Our target was the [ribosomal protein bS18]-alanine N-acetyltransferase from Maricaulis sp., possibly just one domain of it: MIAEEVTAQSAERMAALHAKCFDQPWPASEFASLLSMPSTLAFAIQQDARHLALVLVRIAADEAEILTIGVDPDFRGKRLGLAVLDRAERAVSESGAISMFLEVNQHNDPARALYTRAGYSEIGRRPRYYRGRDDALIFRKSLLERGQTGA

We started from this 72-residue minibinder: SKEEYELARRLAVSRALKMIVAYQNGRFSPKLAKATKEEYQRALQLYEKFVAGTATRADLAELQEIVDKYGD

A model of the two together, with the target as the first chain:
């Protein structure tokens, strides 16, 4: 299964997957609004007209941020999260981003494990960010794979 | 420091995007409900400067003020 760029035309499929992944899911209109903003991109792995994995990113100058990432709970353990994340990282790097950032609830163990496996490092925290209780962890990955000069 | 500035910028831009999209969708927290259309439009203009890489430190300070009042 291959991660491909998807557009606001798929906003209902995005919302359907997001509702499987989050207690406070985003509606289709929020996905459409995000994708109407400059330099916001979405990538998905699709099967049978539905999303199995989804990532949204935005680019601002040389930095990118993961806005949301989700994997269908019935399809966990198949590396789909790594696949959409890798596709998004390649896309933002091709657009000039040198760093990718994200925020994750400190208790979101599956997402933290995914990001650690993908080479992200914790660089900070926002205390009690989520509903005044849970910390947001800030993770970063360098996208400077081209730090090796072409030989 | 450069790292502190870059973190502040990233967080303000992230909060601004969330606030702008919430406003566009009529999803008004008690704070956001107090924002004027003009303040919303200003936040969008500032966000676009950060996307383009043309924003200044003064732009960051102004965006931070807006998102501190109306964000979250």
């Amino acid at each position: 299964m291959i991660a491909e760029e998807v557009t606001a035309q798929s906003a209902e499929r995005m919302a359907a997957l997001h509702a499987k992944c989050f207690d406070q899911p985003w509606p289709a209109s929020e996905f459409a609004s995000l994708l109407s903003m400059p330099s916001t991109l979405a990538f998905a792995i699709q099967q049978d007209a539905r999303h199995l994995a989804l990532v949204l990113v935005r680019i601002a100058a040389d930095e990118a941020e993961i806005l949301t990432i989700g994997v269908d709970p019935d399809f966990r353990g198949k590396r789909l999260g790594l696949a959409v994340l890798d596709r998004a990282e390649r896309a933002v790097s091709e657009s000039g981003a040198i760093s990718m950032f994200l925020e994750v609830n400190q208790h979101n163990d599956p997402a933290r494990a995914l990001y650690t496996r993908a080479g992200y490092s914790e660089i900070g925290r926002r205390p009690r960010y989520y509903r005044g209780r849970d910390d947001a962890l800030i993770f970063r990955k360098s996208l400077l794979e081209r730090g090796q000069t072409g030989a | 420091s450069k790292e502190e500035y870059e973190l502040a910028r990233r967080l303000a831009v992230s909060r601004a995007l969330k606030m702008i999209v919430a406003y566009q969708n009529g999803r008004f927290s008690p704070k956001l409900a107090k924002a004027t259309k003009e303040e919303y439009q200003r936040a969008l203009q500032l966000y676009e400067k950060f996307v383009a890489g043309t924003a200044t430190r003064a732009d960051l300070a102004e965006l931070q003020e807006i998102v501190d009042k109306y964000g979250d």

Everything you will see, structures and binding effects alike, came from computation rather than measurement.

The binder laid its first helix across the target's strands and a neighbouring helix. At one end, binder Arg9 formed a salt bridge with target Glu63, while binder Arg10 rested on target Phe101. Midway, binder Ser14 hydrogen-bonded to target Glu65, and binder Leu17 sat among target Leu34, Met37, Arg58 and Leu67. Farther along, binder Asn25 and Arg27 met the target helix, and the binder's second helix covered the target loop carrying Met37 and Pro38.

Each step edited the best binder so far, which we'll call the parent.

## Step 1: positions 17, 25 and 51

Relative to the parent, Leu17Arg, Asn25Leu and Val51Leu greatly weakened the predicted association. No reliable pose emerged, so we can reason only from the old contacts. Arginine would bring a charge into Leu17's largely greasy site, beside target Arg58, and leucine could not replace Asn25's hydrogen bonds to target Ser29 and Ser33.

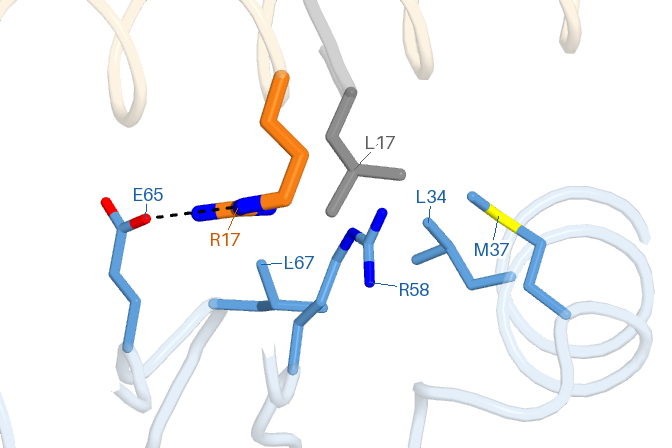
Leu17Arg near target Leu34, Met37, Arg58 and Leu67, with the old side chain gray, the new one orange and target residues blue. Each close-up shows one of several predicted models, with close polar atoms joined by dashes; only those that persist from model to model count as bonds in the text.

## Step 2: positions 9, 10 and 44

With Arg9Asp, Arg10Ile and Leu44Tyr, the design probably bound far worse than the parent. The model could not place it with confidence. Aspartate would turn Arg9's attraction to target Glu63 into repulsion, though the other edits also disturbed contacts, with target Phe101 and Met37.

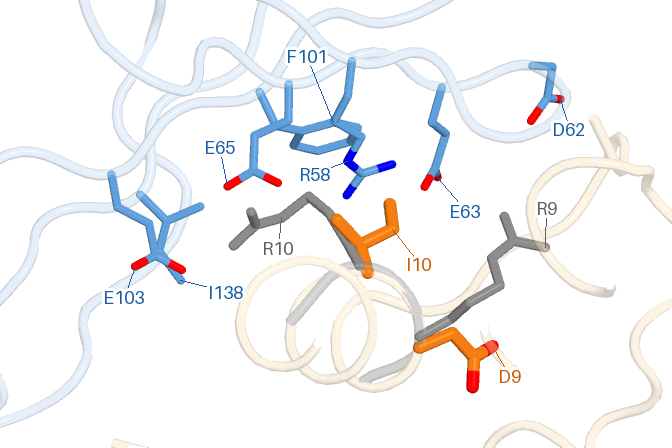
Arg10Ile and Arg9Asp, laid onto the parent's pose, near target Asp62, Glu63 and Phe101.

## Step 3: positions 7, 17 and 48

Swapped into the parent, Leu7Ile, Leu17Val and Glu48Asn severely impaired predicted binding. Again the pose was uncertain. Binder Leu7 and Glu48 had only grazed the target, so suspicion fell on valine, which is shorter than leucine and may not have filled its site.

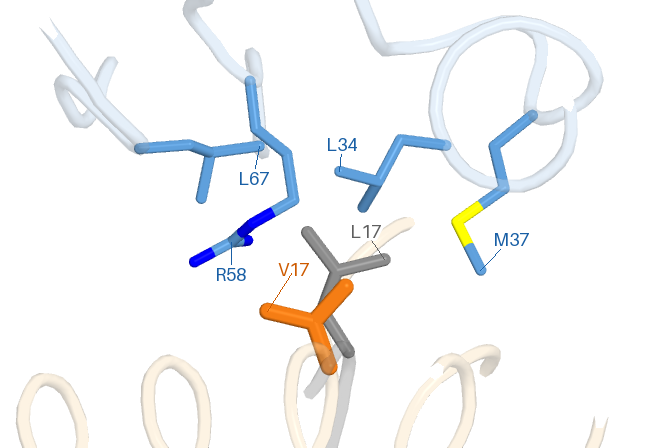
Leu17Val among target Leu34, Met37, Arg58 and Leu67.

## Step 4: positions 10, 17 and 24

Basically, Arg10His, Leu17Asp and Gln24Ser pushed predicted binding downward. The new His10 stayed on target Phe101 and hydrogen-bonded to Glu63, while Ser24 made no lasting contact. Binder Asp17 paired with target Arg58 but gave up Leu34, Met37 and Leu67, and the pose shifted. The new polar bonds apparently did not repay the lost hydrophobic packing.

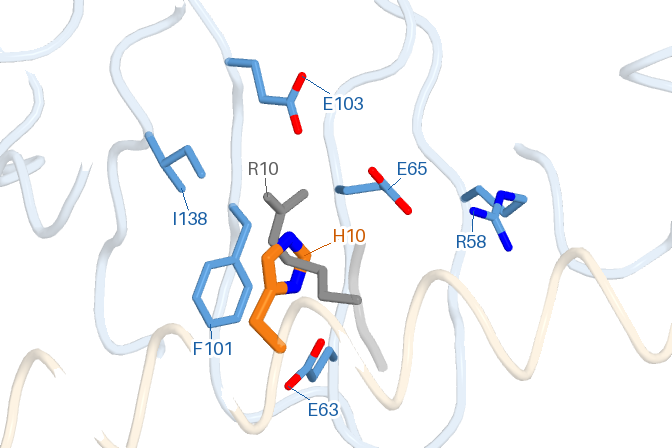
Arg10His near target Glu63, Glu65 and Phe101.

## Step 5: position 20

The Ile20Leu variant was predicted to be a stronger binder than the parent. Both side chains leaned on target Met37, and binder Asn25 actually lost its hydrogen bond to target Ser29, so the contacts did not explain the gain. This became the parent.

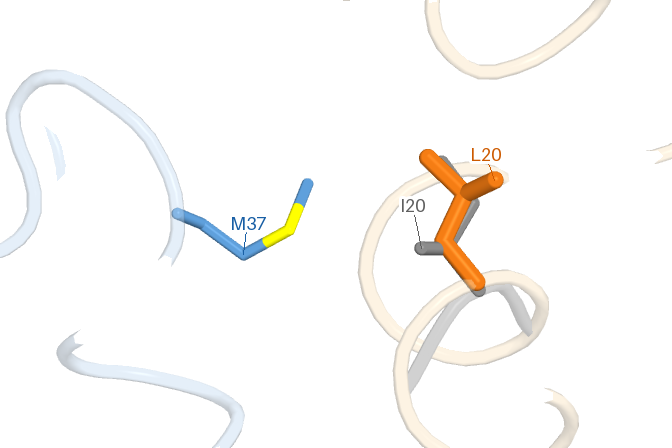
Ile20Leu beside target Met37.

## Step 6: positions 6, 10 and 69

In the variant with Glu6Arg, Arg10Tyr and Lys69Arg, predicted recognition of the target was better. Binder Tyr10 gave up arginine's salt bridge to target Glu63, but set its ring against Phe101, Glu65 and Glu103, hydrogen-bonding to both of those glutamates. Binder Arg6 removed an acid from beside target Glu63, while position 69 stayed out of contact.

Salt bridges also appeared from binder Arg9 to target Asp62 and from binder Lys18 to target Glu103. The ring's broader footprint was a plausible cause, though it was not isolated. All three edits went forward.

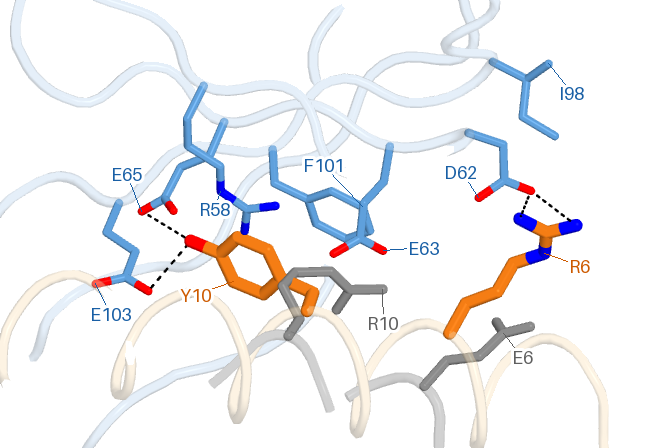
Arg10Tyr and Glu6Arg near target Glu63, Glu65, Phe101 and Glu103.

## Step 7: positions 6, 9 and 53

Relative to the parent, Arg6Ile, Arg9Lys and Gly53Tyr sharply weakened the modelled association. Yet binder Ile6 reached target Phe101, and Lys9 kept both salt bridges. Binder Tyr53 pressed against target Ala61, whose backbone hydrogen bond with binder Val51 vanished. Perhaps replacing a flexible loop glycine with a bulky ring unseated the second helix.

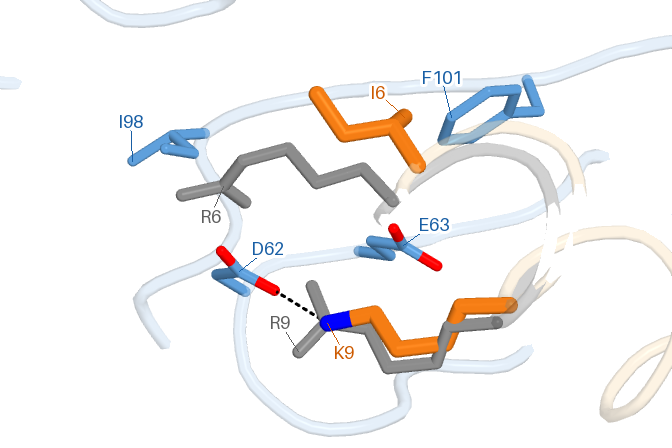
Arg9Lys and Arg6Ile near target Asp62, Glu63 and Phe101.

## Step 8: positions 6, 10 and 20

With Arg6Glu, Tyr10Phe and Leu20Ile, the design was expected to bind better than the parent. Where Arg6 had only brushed the target, the restored glutamate now formed a salt bridge with target Arg140 and a hydrogen bond to Ser99. Binder Phe10 lacked tyrosine's hydrogen bonds, but its packing extended to target Glu63 and Ile138.

Binder Ile20 stayed on target Met37, and binder Asp72 gained a backbone hydrogen bond to target Arg126. Notice that two edits were reversions: a residue's value can depend on its neighbours. This became the parent.

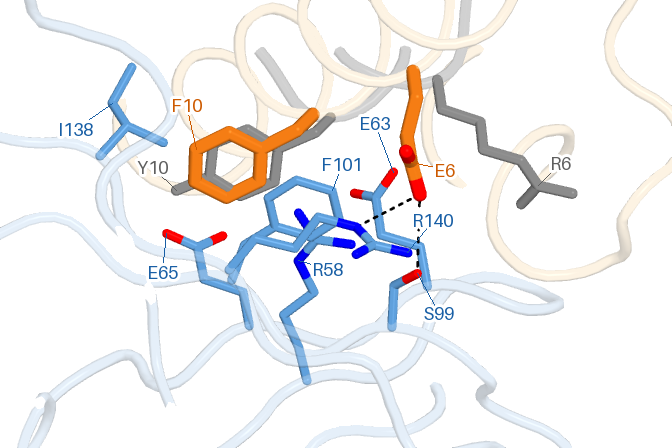
Tyr10Phe and Arg6Glu near target Ser99, Phe101, Ile138 and Arg140.

## Step 9: positions 10, 17 and 72

Introduced into the parent, Phe10Tyr, Leu17Tyr and Asp72Gln impaired predicted binding. Binder Tyr10 hydrogen-bonded to target Glu65 but covered less surface, and Gln72 lost the bond to target Arg126. Binder Tyr17 kept leucine's partners and added hydrogen bonds, yet binder Val13 and Leu44 came away from target Arg58 and Met37. The larger ring may have propped the interface open.

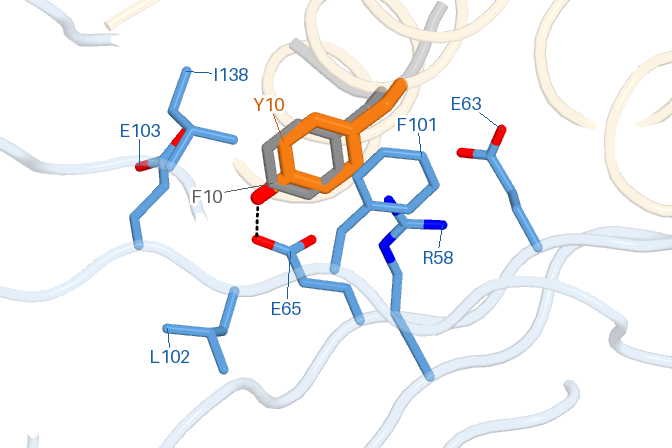
Phe10Tyr near target Glu63, Glu65, Phe101 and Glu103.

## Step 10: position 11

Leu11Ile moved predicted binding essentially nowhere. Isoleucine lay against target Arg126 and Ile138 just as leucine had, suggesting that branching mattered little here. We kept the parent.

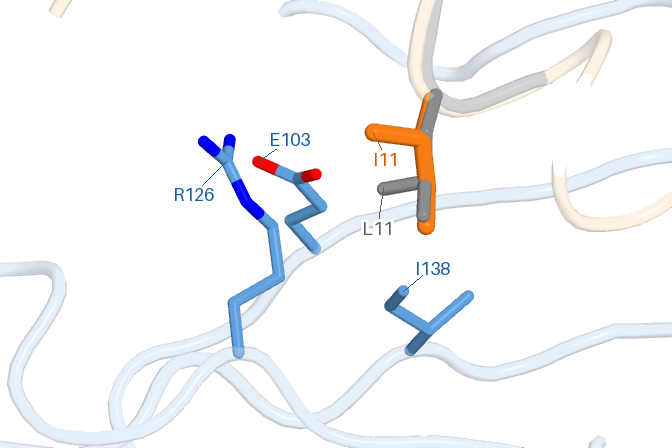
Leu11Ile beside target Arg126 and Ile138.

## Step 11: position 18

The Lys18Arg variant was computed to be neither stronger nor weaker than the parent. Lysine had paired with target Glu103 but also sat near the positive Arg126. Arginine did neither, so lost attraction and relieved repulsion may have cancelled. The parent stayed.

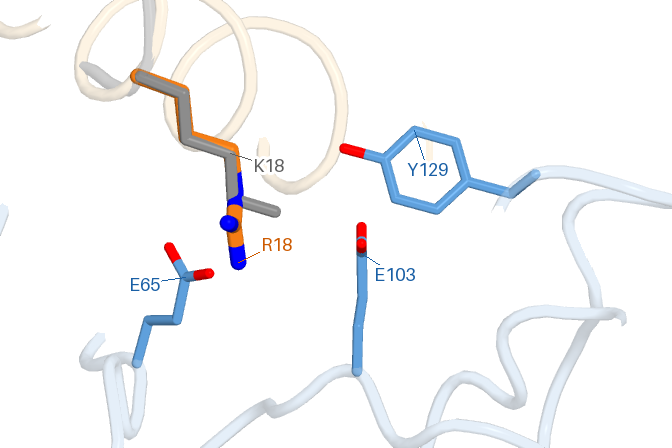
Lys18Arg near target Glu65, Glu103 and Tyr129.

## Step 12: position 11

In the Leu11Glu variant, predicted recognition was intact. Glutamate still touched target Ile138, but left Arg126 without forming a salt bridge, and binder Asp72 lost its bond to that arginine too. Neither contact seemed essential, and the parent stayed.

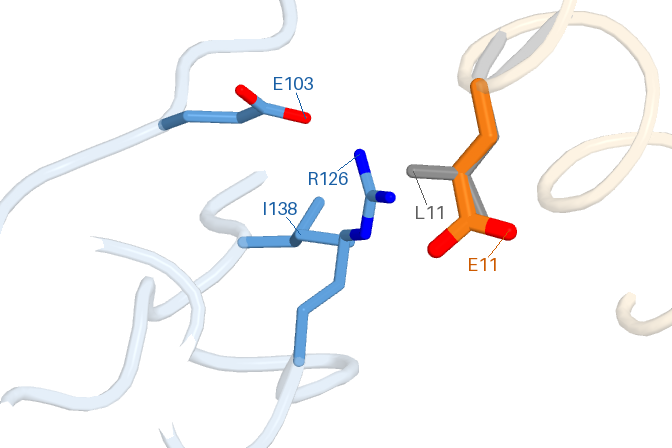
Leu11Glu near target Arg126 and Ile138.

## Step 13: positions 6, 11 and 25

Relative to the parent, Glu6Ile, Leu11Glu and Asn25Ser weakened the computed association. Binder Ile6 kept target Phe101 but lost the polar bonds to Ser99 and Arg140. The shorter Ser25 gave up asparagine's hydrogen bonds to target Ser29 and Ser33. Since Leu11Glu alone had been neutral, these losses were the likelier causes.

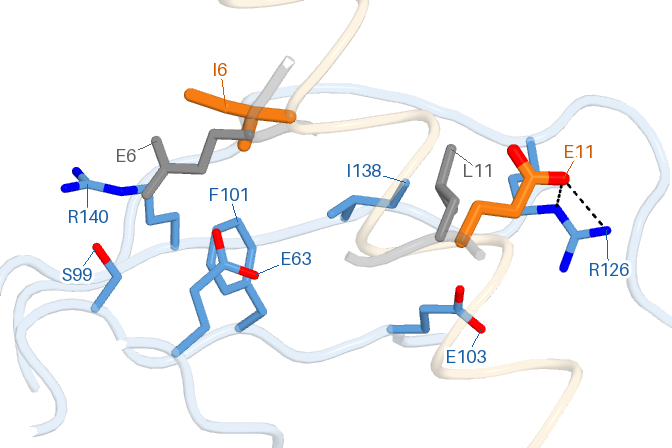
Glu6Ile and Leu11Glu near target Ser99, Phe101, Arg126 and Arg140.

## Step 14: positions 14, 15 and 27

With Ser14Val, Arg15Glu and Arg27Leu, the design probably bound much worse than the parent. No trustworthy pose was found. An acid at 15 might have suited target Arg126, but valine could not keep Ser14's hydrogen bond to target Glu65, nor leucine Arg27's salt bridge with target Glu30.

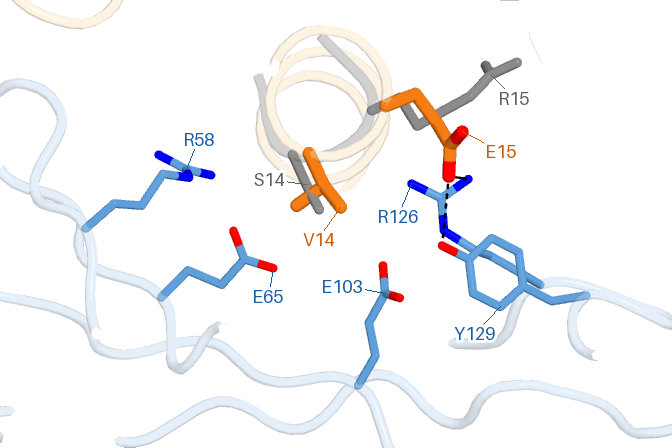
Arg15Glu and Ser14Val near target Glu65, Glu103 and Arg126.

## Step 15: positions 10, 11 and 15

Swapped into the parent, Phe10Tyr, Leu11Gln and Arg15Gly did not appreciably alter predicted binding. Binder Tyr10 kept all of phenylalanine's packing and hydrogen-bonded to target Glu65 and Glu103. Binder Gln11 and Gly15 both let go of target Arg126. Either ring seemed workable at 10, which pointed to Tyr17 as the likelier trouble in step 9. We kept the parent.

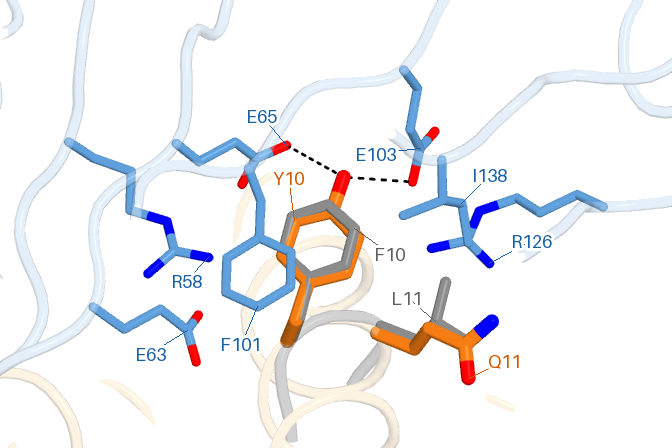
Phe10Tyr and Leu11Gln near target Glu65, Phe101, Glu103 and Ile138.

## Step 16: positions 17, 21 and 51

Together, Leu17Trp, Val21Leu and Val51Ile pushed predicted binding downward. Tryptophan kept leucine's partners, but binder Leu21 moved from the target helix to Met37, and Ile51 lost target Pro38 and the backbone bond to Ala61. Binder Phe10 and Val13 shed contacts too, as though the added bulk had displaced the binder.

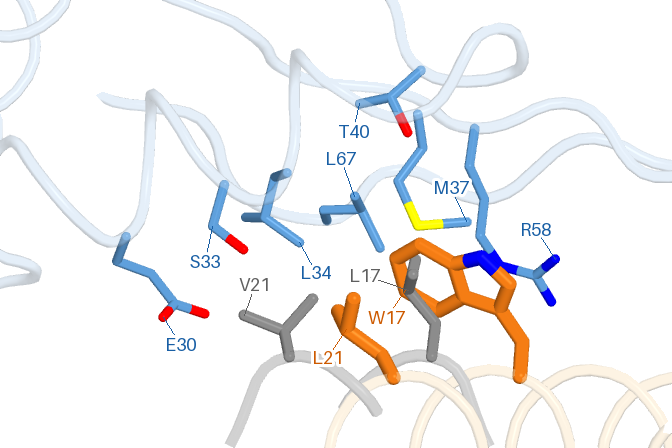
Leu17Trp and Val21Leu near target Glu30, Leu34, Met37 and Arg58.

## Step 17: position 17

The Leu17Asn variant was predicted to be a weaker binder than the parent. Here we had a clean test of this position. Asparagine retained only target Arg58, losing Leu34, Met37 and Leu67, and binder Phe10, Val13 and Val21 each lost a contact. A polar amide apparently could not stand in for leucine against those hydrophobic side chains.

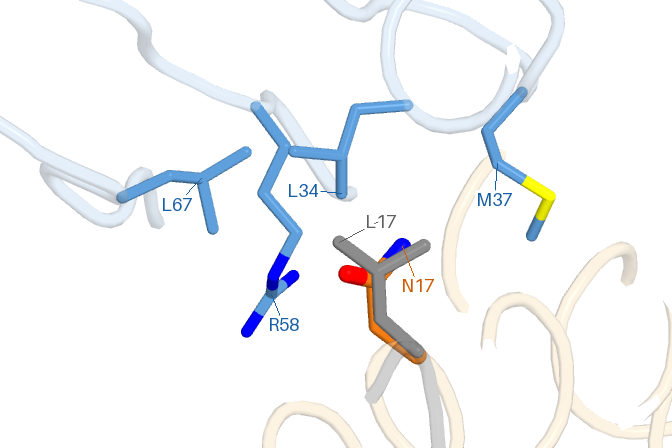
Leu17Asn among target Leu34, Met37, Arg58 and Leu67.

## Step 18: positions 14, 17 and 48

In the variant with Ser14Ala, Leu17Arg and Glu48Asp, modelled recognition was far poorer. Alanine lost serine's hydrogen bond to target Glu65. Binder Arg17 paired with that glutamate, but sat near the positive target Arg58 and abandoned Leu34 and Met37. Position 48 lost only a glancing contact, so the central edits probably mattered more.

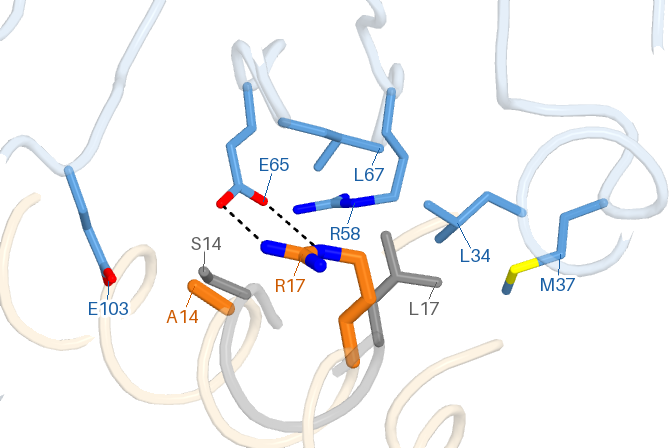
Leu17Arg and Ser14Ala near target Leu34, Met37, Arg58 and Glu65.

## Step 19: positions 9, 17 and 47

Relative to the parent, Arg9Leu, Leu17Met and Tyr47Lys greatly weakened the predicted association. Binder Leu9 lost the salt bridges to target Asp62 and Glu63, and Met17 missed target Leu34. Binder Lys47 left target Met37, as did binder Ile20 and Leu44. With both charge pairing and hydrophobic cover eroded, no single edit could take the blame.

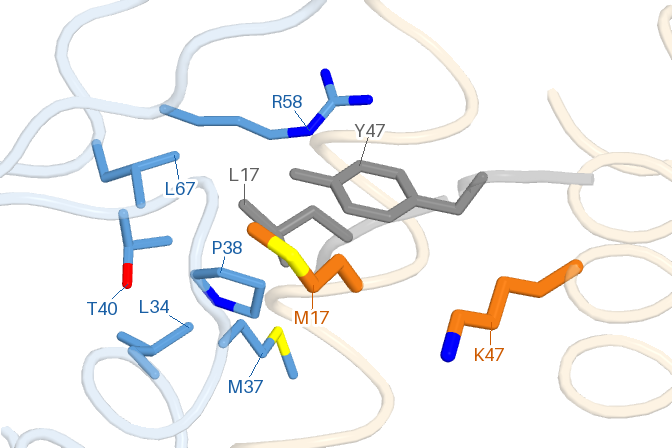
Leu17Met and Tyr47Lys near target Leu34, Met37, Pro38 and Leu67.

## What the predictions favored

The overall best design came from step 8: SKEEYELARFLAVSRALKMIVAYQNGRFSPKLAKATKEEYQRALQLYEKFVAGTATRADLAELQEIVDRYGD

It was predicted to bind far better than the start, with a confidently modelled interface. Yet only Arg10Phe and Lys69Arg separated the two, and only position 10 steadily touched the target.

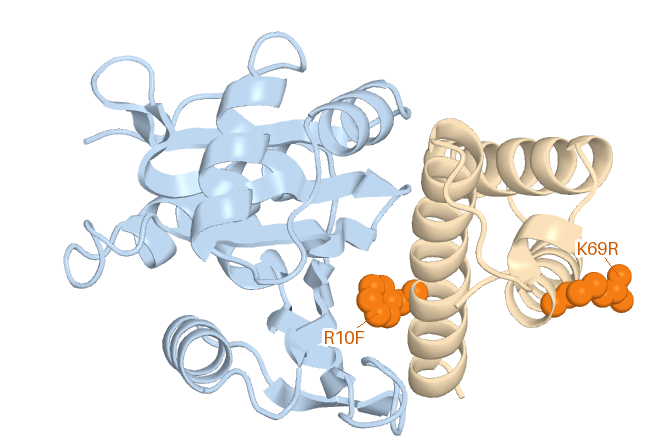
The final complex, with the target pale blue, the binder pale orange and side chains that differ from the start as orange spheres.

So what did this target want? The predictions favored an aromatic ring, phenylalanine or tyrosine, at binder position 10, against target Phe101 and Ile138. They favored leucine at 17, amid target Leu34, Met37, Arg58 and Leu67. Every design replacing it fared worse, although only asparagine was tested alone. Around it, the best design covered target Met37 with Ile20, Leu44 and Tyr47, and fitted small valines at 21 and 51.

Polar partners framed that core, though the evidence came from combined edits: binder Glu6 for target Arg140, Arg9 for target Asp62 and Glu63, Ser14 for target Glu65, Asn25 for target Ser29 and Ser33, and Arg27 for target Glu30. Binder positions 11, 15 and 18 looked forgiving.

The predictions argued against charge, polarity or a change of size at 17, against removing the positive charge at 9, and, more tentatively, against added bulk at 21, 51 and 53.